Researcher: The target is the HesB-like domain-containing protein from Nitratidesulfovibrio.

Target sequence: MIILEHDARGILEEYFSENPQSPIRIYVSPRGSKGPHLVLGPDEPTERDHVMQVEGYTFCISQRLAQQVGAVRIRARNAGFEVVSERPLSARTSDAS

Starting nanobody, numbered sequentially rather than by an antibody scheme: QVQLVESGGGVVQPGRSLRLSCAASGFTFSDYNMGWYRQAPGKQRELVAYIRLRSGIGRYADSVKGRFTISRDNSKNTMYLQMNSLKPEDTAVYYCARLNEFDIGDTYWGQGTQVTVSS

Predicted complex (target, then binder):
């Protein structure tokens, strides 16, 4: 389940007023001072995605990531998006093979 | 290599003006939103203003709205902050930032320029 907060919807409206309409992917970025975190980006869905419509926007997230993190809340923070999940991402520095 | 170099800071009396500049290199300047942040001693860094890559629309913190103007010149890879009617509470280190609204962790910062407003 994806929750798009009102202030984050405003940022999307502004973005798409200047850019082509596109589905939005929720994914893990390895970048950042605090390690991996959830981010957004324009991208096309694949067969392995969970795809959903939220307030007129198409969101996609890999089925594996969706199972791992549970519900996702998208908020505005300053000039960008903050993505918060019900369950945290793994804190391990290496993946289990 | 992304580089952001601020200039134009200084010590001024209340009511005066300063113009900050941010010279950018190592990336396609026109592809990014840009912003000014500030940090006063003992406080967290806060957004002052940002300007969008295409529309050039500036957005401002309430504390500076009407007094500060952000602008950019994509032909010179430079962003500006015109600061009018300066107040002692504007005293801070001012940082240029390259922004990414989709990943706020993908923010690059300059070294900062000191602005001190005192009588």
């Amino acid at each position: 389940m994806i929750i798009l907060e009102h202030d984050a919807r405003g940022i999307l409206e502004e973005y798409f007023s200047e850019n082509p309409q596109s589905p939005i992917r929720i994914y893990v970025s390895p970048r950042g001072s605090k390690g991996p975190h959830l981010v957004l980006g324009p991208d096309e869905p694949t067969e392995r995605d969970h795809v959903m419509q939220v307030e007129g926007y198409t969101f996609c997230i890999s089925q594996r990531l969706a199972q791992q993190v549970g519900a996702v809340r998208i908020r505005a923070r300053n000039a960008g998006f903050e993505v918060v999940s019900e369950r945290p991402l793994s804190a391990r520095t290496s993946d289990a093979s | 290599q992304v580089q952001l170099v601020e200039s134009g800071g200084g010590v001024v009396q209340p009511g005066r003006s300063l113009r900050l500049s941010c010279a950018a290199s190592g990336f396609t300047f026109s592809d990014y939103n840009m912003g000014w942040y500030r940090q006063a001693p003992g406080k967290q860094r806060e957004l002052v203003a940002y300007i969008r890559l295409r529309s050039g629309i500036g957005r401002y913190a309430d504390s500076v709205k009407g007094r500060f103007t952000i602008s950019r010149d994509n032909s010179k890879n430079t962003m500006y902050l015109q600061m009018n009617s300066l107040k002692p509470e504007d005293t801070a280190v001012y940082y240029c930032a390259r922004l990414n609204e989709f990943d706020i962790g993908d923010t690059y910062w300059g070294q900062g320029t000191q602005v001190t407003v005192s009588s």

Modeller: Every structure and binding outcome here is predicted by computation, not measured.

Researcher: The first mutation is p.Asp103Trp, in the binder's CDR3. The aspartate hydrogen-bonds to target Ser29 and His37 and rests against Val39. How does tryptophan fare?

Modeller: It is a predicted loss, so the starting design remains the current lead. The mutant cannot be placed on the target with confidence. A bulky indole probably fits poorly where a small carboxylate accepts hydrogen bonds from the target's strands.

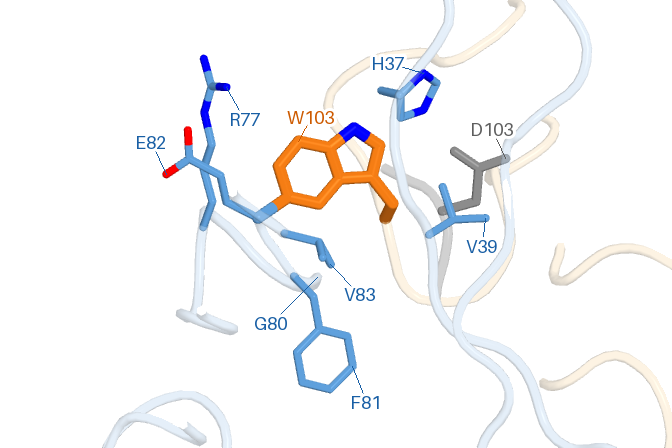
The p.Asp103Trp site with target His37, Val39, Arg77 and Phe81; close-ups show the old side chain in gray, the new in orange and target residues in blue. Only one of the repeated predictions is pictured each time, with dashes for its possible hydrogen bonds; the text goes by what most predictions agree on, which may be fewer bonds.

Researcher: In CDR2, Arg54 only grazes target Glu18 and Asn19. What does p.Arg54Lys do?

Modeller: This mutant is predicted to bind more tightly and becomes the current lead. Lys54 lies against Glu18 and hydrogen-bonds to its backbone and to Asn19. Elsewhere, binder Tyr37 gains contact with target Asn78. Both side chains are positive, so the likely difference is shape: lysine's compact tip may reach acceptors at the helix end that arginine's broad, flat group misses.

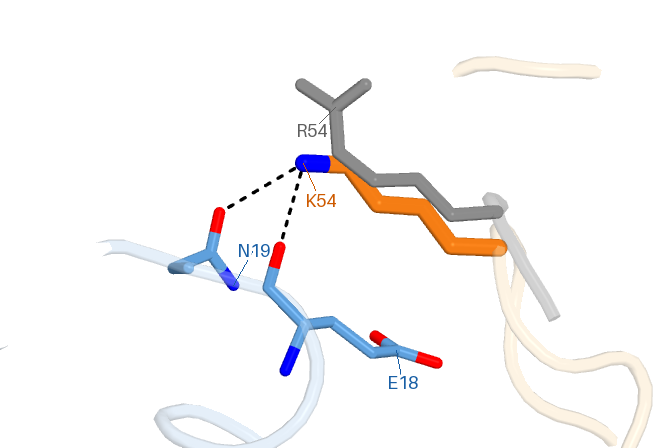
The p.Arg54Lys mutation beside target Glu18 and Asn19.

Researcher: Gly105, in CDR3, has no consistent contact with the target. What about p.Gly105Glu?

Modeller: Predicted affinity rises, and the mutation joins Lys54 in the current lead. Glu105 hydrogen-bonds to both the backbone and the side chain of target Ser33, and leans on His37. The carboxylate appears to extend the interface to a polar loop that glycine, having no side chain, cannot reach.

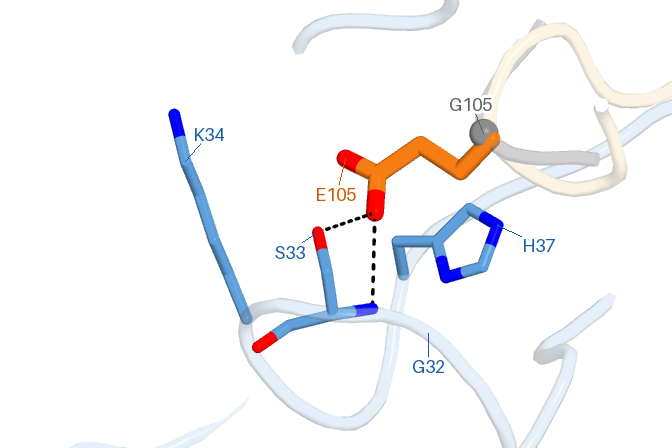
The p.Gly105Glu mutation with target Gly32, Ser33, Lys34 and His37.

Researcher: In the current lead, CDR2's Tyr50 hydrogen-bonds to target Glu14 and sits against Ala79. How does p.Tyr50Phe compare?

Modeller: It comes out behind in the prediction, so tyrosine stays. Phenylalanine keeps the Ala79 contact but has no hydroxyl to offer Glu14, and binder Tyr37 also loses touch with target Asn78. The missing hydrogen bond may contribute, though its effect cannot be separated from that second change.

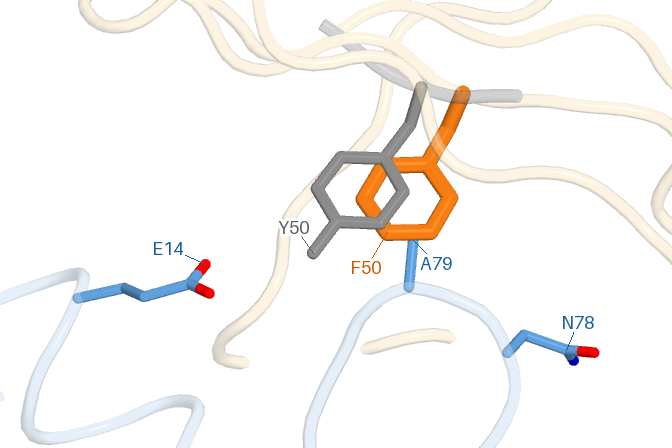
The p.Tyr50Phe mutation near target Glu14, Asn78 and Ala79.

Researcher: CDR3's Glu101 meets the target through a backbone-to-backbone hydrogen bond with Phe81. What happens with p.Glu101Ile?

Modeller: The mutant is predicted to bind more weakly and is set aside. Ile101 preserves the backbone bond and adds packing against target Tyr15 and Phe81, so the contacts do not explain the loss. Removing the charge or restricting the loop with a branched side chain might outweigh the extra packing.

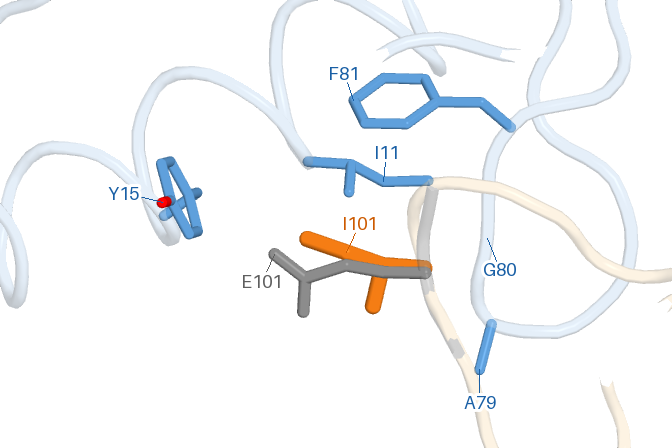
The p.Glu101Ile mutation with target Ile11, Tyr15 and Phe81.

Researcher: Arg52 in CDR2 lies along target Glu14 and Glu18, forming salt bridges with both. What is the prediction for p.Arg52Tyr?

Modeller: Predicted affinity falls sharply, and the current lead keeps arginine. No reliable binding arrangement emerges for the mutant. The two glutamates sit about a turn apart on one face of a helix, where a positive guanidinium group can span them. A neutral aromatic ring presumably cannot replace that attraction.

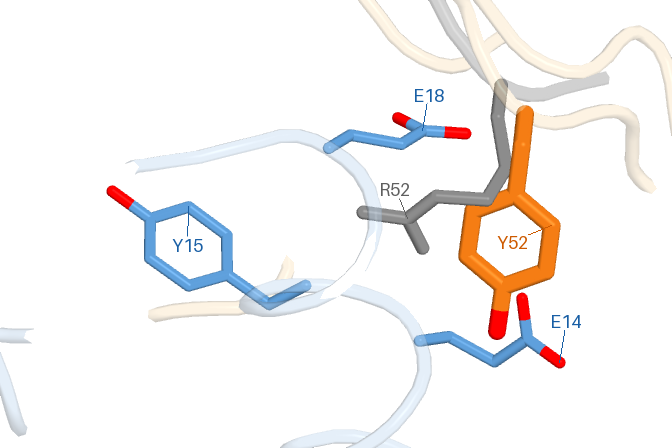
The p.Arg52Tyr mutation beside target Glu14, Tyr15 and Glu18.

Researcher: Phe102 in CDR3 nestles among target Tyr15, Leu40, Gly41, Pro42 and Phe81, and its backbone hydrogen-bonds to that of Leu40. How does p.Phe102Glu do?

Modeller: It is a large predicted loss and is not kept. The mutant's position on the target is too uncertain to read contacts from. This patch is largely nonpolar, so glutamate would probably give up the ring's packing while paying to strip water from its charge.

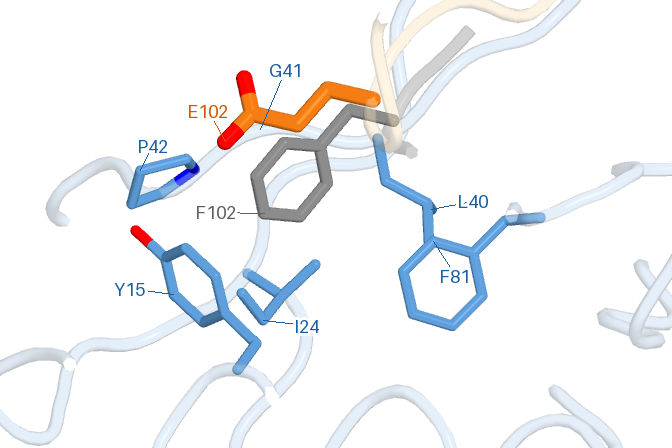
An overlay of p.Phe102Glu on the current lead's pose, with target Tyr15, Leu40, Pro42 and Phe81.

Researcher: Binder Asp103 now hydrogen-bonds to target His37 and touches both His37 and Val39. What does p.Asp103Phe give?

Modeller: It is predicted to destabilize the complex greatly, so aspartate stays. As with tryptophan, there is no trustworthy placement of the binder. Together, the two mutants suggest that an aromatic ring is a poor substitute for a short, polar acid at this spot.

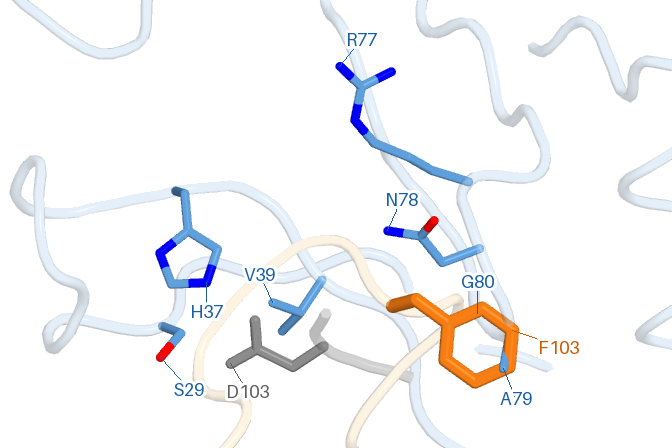
An overlay of p.Asp103Phe on the current lead's pose, with target Ser29, His37, Val39 and Arg77.

Researcher: And p.Arg52Leu, which puts an aliphatic side chain where the binder's arginine pairs with target Glu14 and Glu18?

Modeller: That mutant comes out behind in the prediction and is dropped. The binder docks differently, with Leu52 against target Tyr27, Gly41 and Asp43. Leucine cannot form salt bridges, and the shift suggests that arginine's hold on the acidic helix helps orient the whole nanobody.

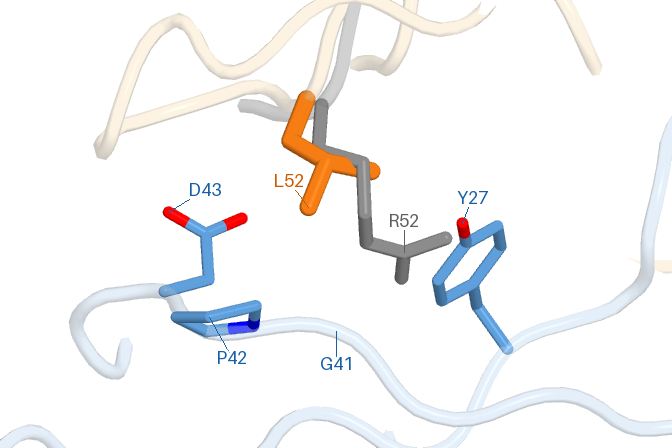
The p.Arg52Leu site with the two binders superimposed, beside target Tyr27, Gly41, Pro42 and Asp43.

Researcher: Binder Lys54 rests on target Glu18 and hydrogen-bonds to Asn19. What follows from p.Lys54Gln?

Modeller: The mutant is predicted to bind much more weakly, so lysine is retained. Gln54 still touches Glu18 but makes no bond to Asn19, and binder Phe102 loses its backbone bond to target Leu40. With arginine also behind lysine, the position seems to need both a positive charge and a tip of the right shape.

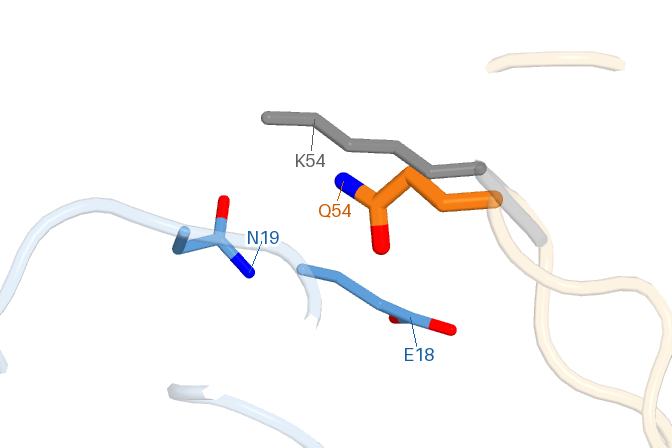
The p.Lys54Gln mutation next to target Glu18 and Asn19.

Researcher: Arg59, in CDR2, lies against target Glu14 and forms a salt bridge with it. Where does p.Arg59His land?

Modeller: It comes out ahead in the prediction and becomes the current lead. His59 stays against Glu14, with a hydrogen bond in place of the salt bridge, while binder Tyr50 loses its own bond to Glu14. Those contacts alone do not explain a gain. Perhaps a compact partner fits better because binder Arg52 already offsets that glutamate's charge. The result also suggests that the Tyr50 bond is dispensable in this setting.

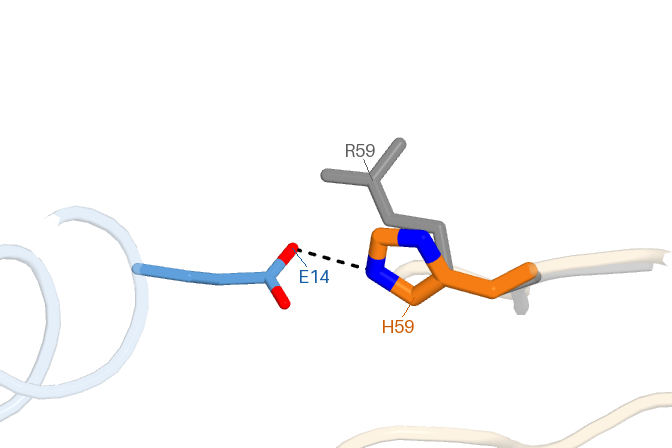
The p.Arg59His mutation facing target Glu14.

Researcher: CDR3's Ile104 sits against target Arg77 and Gly80. What is the effect of p.Ile104Tyr?

Modeller: Predicted affinity falls, leaving the current lead unchanged. Tyr104 keeps contact with Arg77 and reaches target Glu82, but no longer touches Gly80. Glycine leaves the backbone of that strand exposed, and a compact nonpolar side chain may cover it better than a long aromatic one.

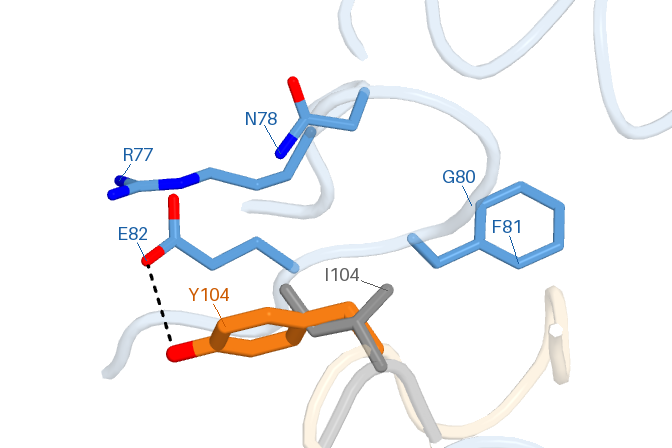
The p.Ile104Tyr mutation with target Arg77, Gly80 and Glu82.

Researcher: Back at binder Glu101, with its main-chain bond to target Phe81, how does p.Glu101Thr fare?

Modeller: It comes out far behind in the prediction, and glutamate stays. Thr101 holds the same bond and also leans on Phe81, so again the contacts offer no explanation. Like isoleucine, threonine is uncharged and branches close to the backbone, and either feature could be responsible.

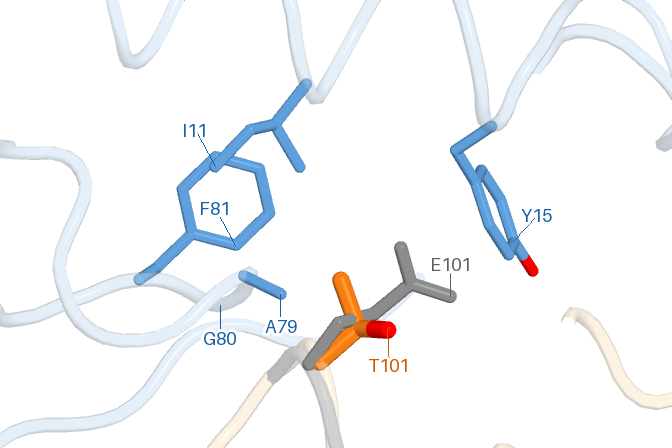
The p.Glu101Thr mutation near target Tyr15, Gly80 and Phe81.

Researcher: With His59 now in the binder, Arg52 still bridges target Glu14 and Glu18. What does p.Arg52Leu do in this background?

Modeller: It is again a predicted loss and is not carried forward. The binder shifts to another orientation, bringing Leu52 onto target Tyr27, Gly41 and Asp43 as before. The histidine's hydrogen bond to Glu14 apparently cannot preserve the original arrangement without arginine's salt bridges.

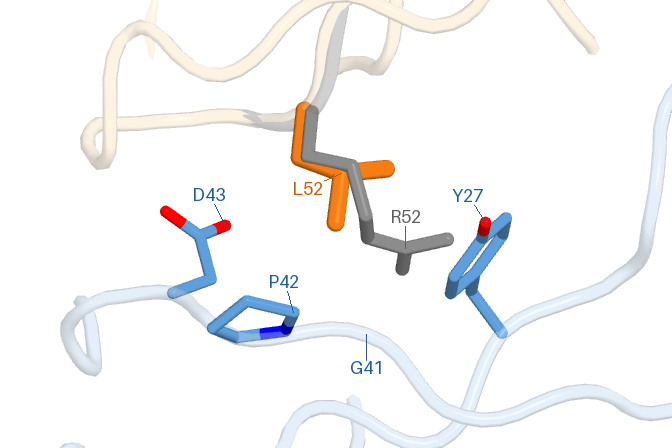
Superimposed binders at p.Arg52Leu in the His59 background, with target Tyr27, Gly41, Pro42 and Asp43.

Researcher: And p.Phe102Glu in that same background? The binder's phenylalanine still contacts target Tyr15, Leu40, Gly41, Pro42 and Phe81, with its backbone bonded to Leu40.

Modeller: Predicted affinity falls steeply, so phenylalanine remains. Once more, the prediction settles on no dependable complex. Seeing this in both backgrounds supports the idea that the ring is a hydrophobic anchor, in a place ill suited to a carboxylate.

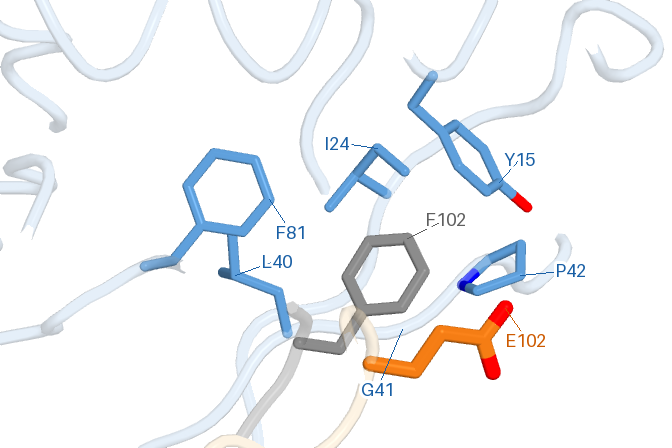
The p.Phe102Glu mutant overlaid on the His59 lead's pose, with target Tyr15, Leu40, Pro42 and Phe81.

Researcher: What about p.Glu101Pro, at the binder residue whose backbone pairs with target Phe81?

Modeller: This is predicted to destabilize the complex severely and is not adopted. The Phe81 bond survives, but binder Tyr37 loses contact with target Asn78, and binder His59 loses its hydrogen bond to target Glu14. Proline's ring may alter the loop enough to disturb contacts elsewhere. Isoleucine, threonine and proline all remove a charge and restrict the backbone, so they cannot tell us which matters more.

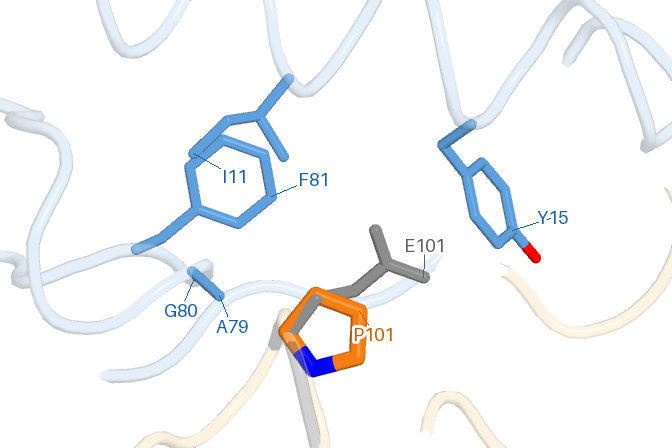
The p.Glu101Pro mutation with target Tyr15, Ala79, Gly80 and Phe81.

Researcher: Binder Asp103 still bonds to target His37 and lies against it and Val39. How does p.Asp103Ser compare?

Modeller: The predicted loss is large, and the current lead stands. Ser103 makes only glancing contact with those residues, although binder Glu101 now touches target Phe81 and binder Glu105 touches target Gly32. Being small and polar seems insufficient. Taken with the aromatic mutants, this points to a need for aspartate's particular reach, and possibly its charge.

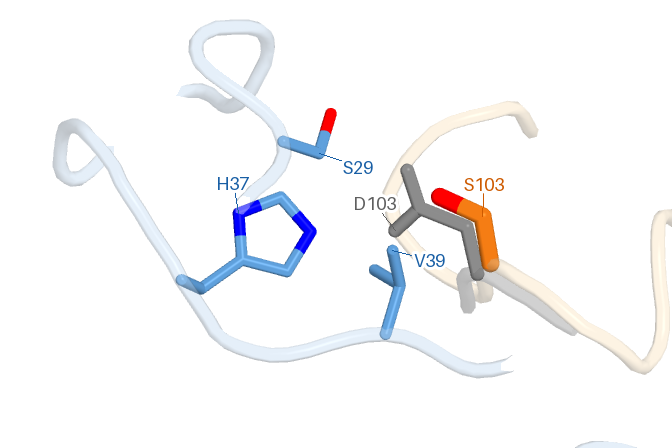
The p.Asp103Ser mutation beside target Ser29, His37 and Val39.

Researcher: Leu53, in CDR2, just brushes target Glu18. What happens with p.Leu53Ser?

Modeller: It is a predicted gain, and the mutant becomes the current lead. Ser53 has no persistent target contact, and binder Lys54 loses its bond to the Glu18 backbone, so the interface contacts do not account for the result. A small polar residue might suit an exposed loop position better than leucine, but that is conjecture.

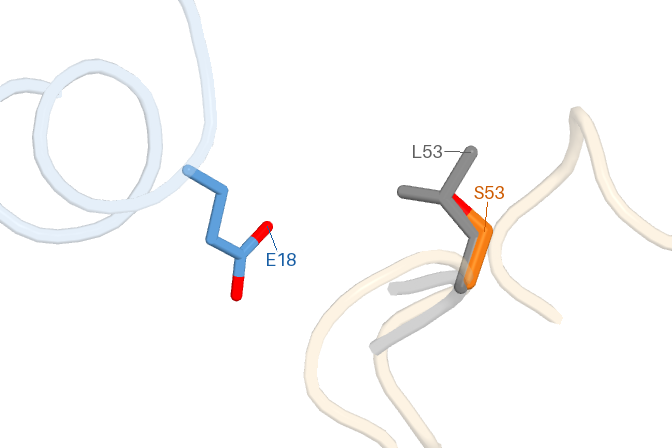
The p.Leu53Ser mutation near target Glu18.

Researcher: Binder Ile104 still rests on target Arg77 and Gly80. What does p.Ile104Pro do?

Modeller: Predicted affinity is essentially unchanged, and the current lead keeps isoleucine. Pro104 retains Gly80 and trades Arg77 for target Phe81. Since tyrosine leaves Gly80 and falls behind, covering that glycine with a compact side chain may matter more than touching Arg77.

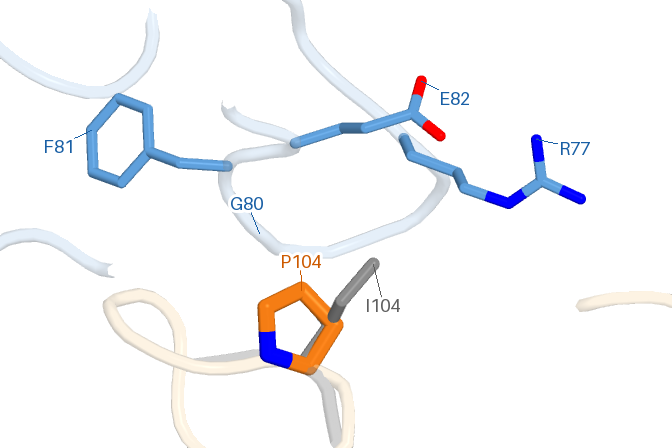
The p.Ile104Pro mutation with target Arg77, Gly80, Phe81 and Glu82.

Researcher: Which design ranks highest overall?

Modeller: The one carrying p.Leu53Ser, p.Arg54Lys, p.Arg59His and p.Gly105Glu. It is predicted to bind much more tightly than the starting nanobody, and its interface is modelled with confidence.

Its sequence: QVQLVESGGGVVQPGRSLRLSCAASGFTFSDYNMGWYRQAPGKQRELVAYIRSKSGIGHYADSVKGRFTISRDNSKNTMYLQMNSLKPEDTAVYYCARLNEFDIEDTYWGQGTQVTVSS

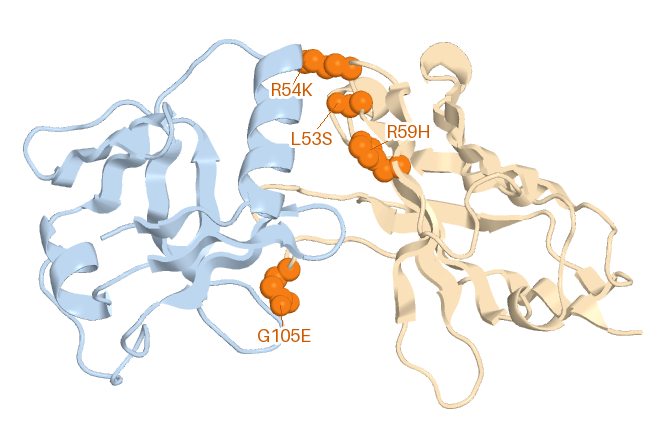
The whole final complex, with the target in pale blue, the binder in pale orange and side chains that differ from the start as orange spheres.

Researcher: So what does this target want from a binder?

Modeller: The predictions favor a CDR2 that complements the target's acidic helix. Binder Arg52 bridges Glu14 and Glu18, Lys54 reaches Asn19, and His59 hydrogen-bonds to Glu14. Positive charge alone does not seem to decide the matter, since arginine trails lysine at 54 and histidine at 59. Tyrosine is preferred to phenylalanine at 50, and serine to leucine at 53, for less clear reasons. Binder Ser55 also bonds to target Glu18, and framework Leu47 touches target Asn78, though no mutant tests either.

In CDR3, they favor an aromatic anchor with acids around it. Binder Phe102 fills the nonpolar patch around target Tyr15, Leu40 and Phe81, while the backbones of 101 and 102 pair with the target's strands. Binder Asp103 engages target His37, and binder Glu105 reaches target Ser33. Position 101 does best as glutamate, and 104 takes a compact nonpolar residue over target Gly80.

The predictions argue against neutral replacements at binder positions 52 and 54, an acid at 102, aromatics or serine at 103, tyrosine at 104, and beta-branched residues or proline at 101, even where a replacement adds contacts.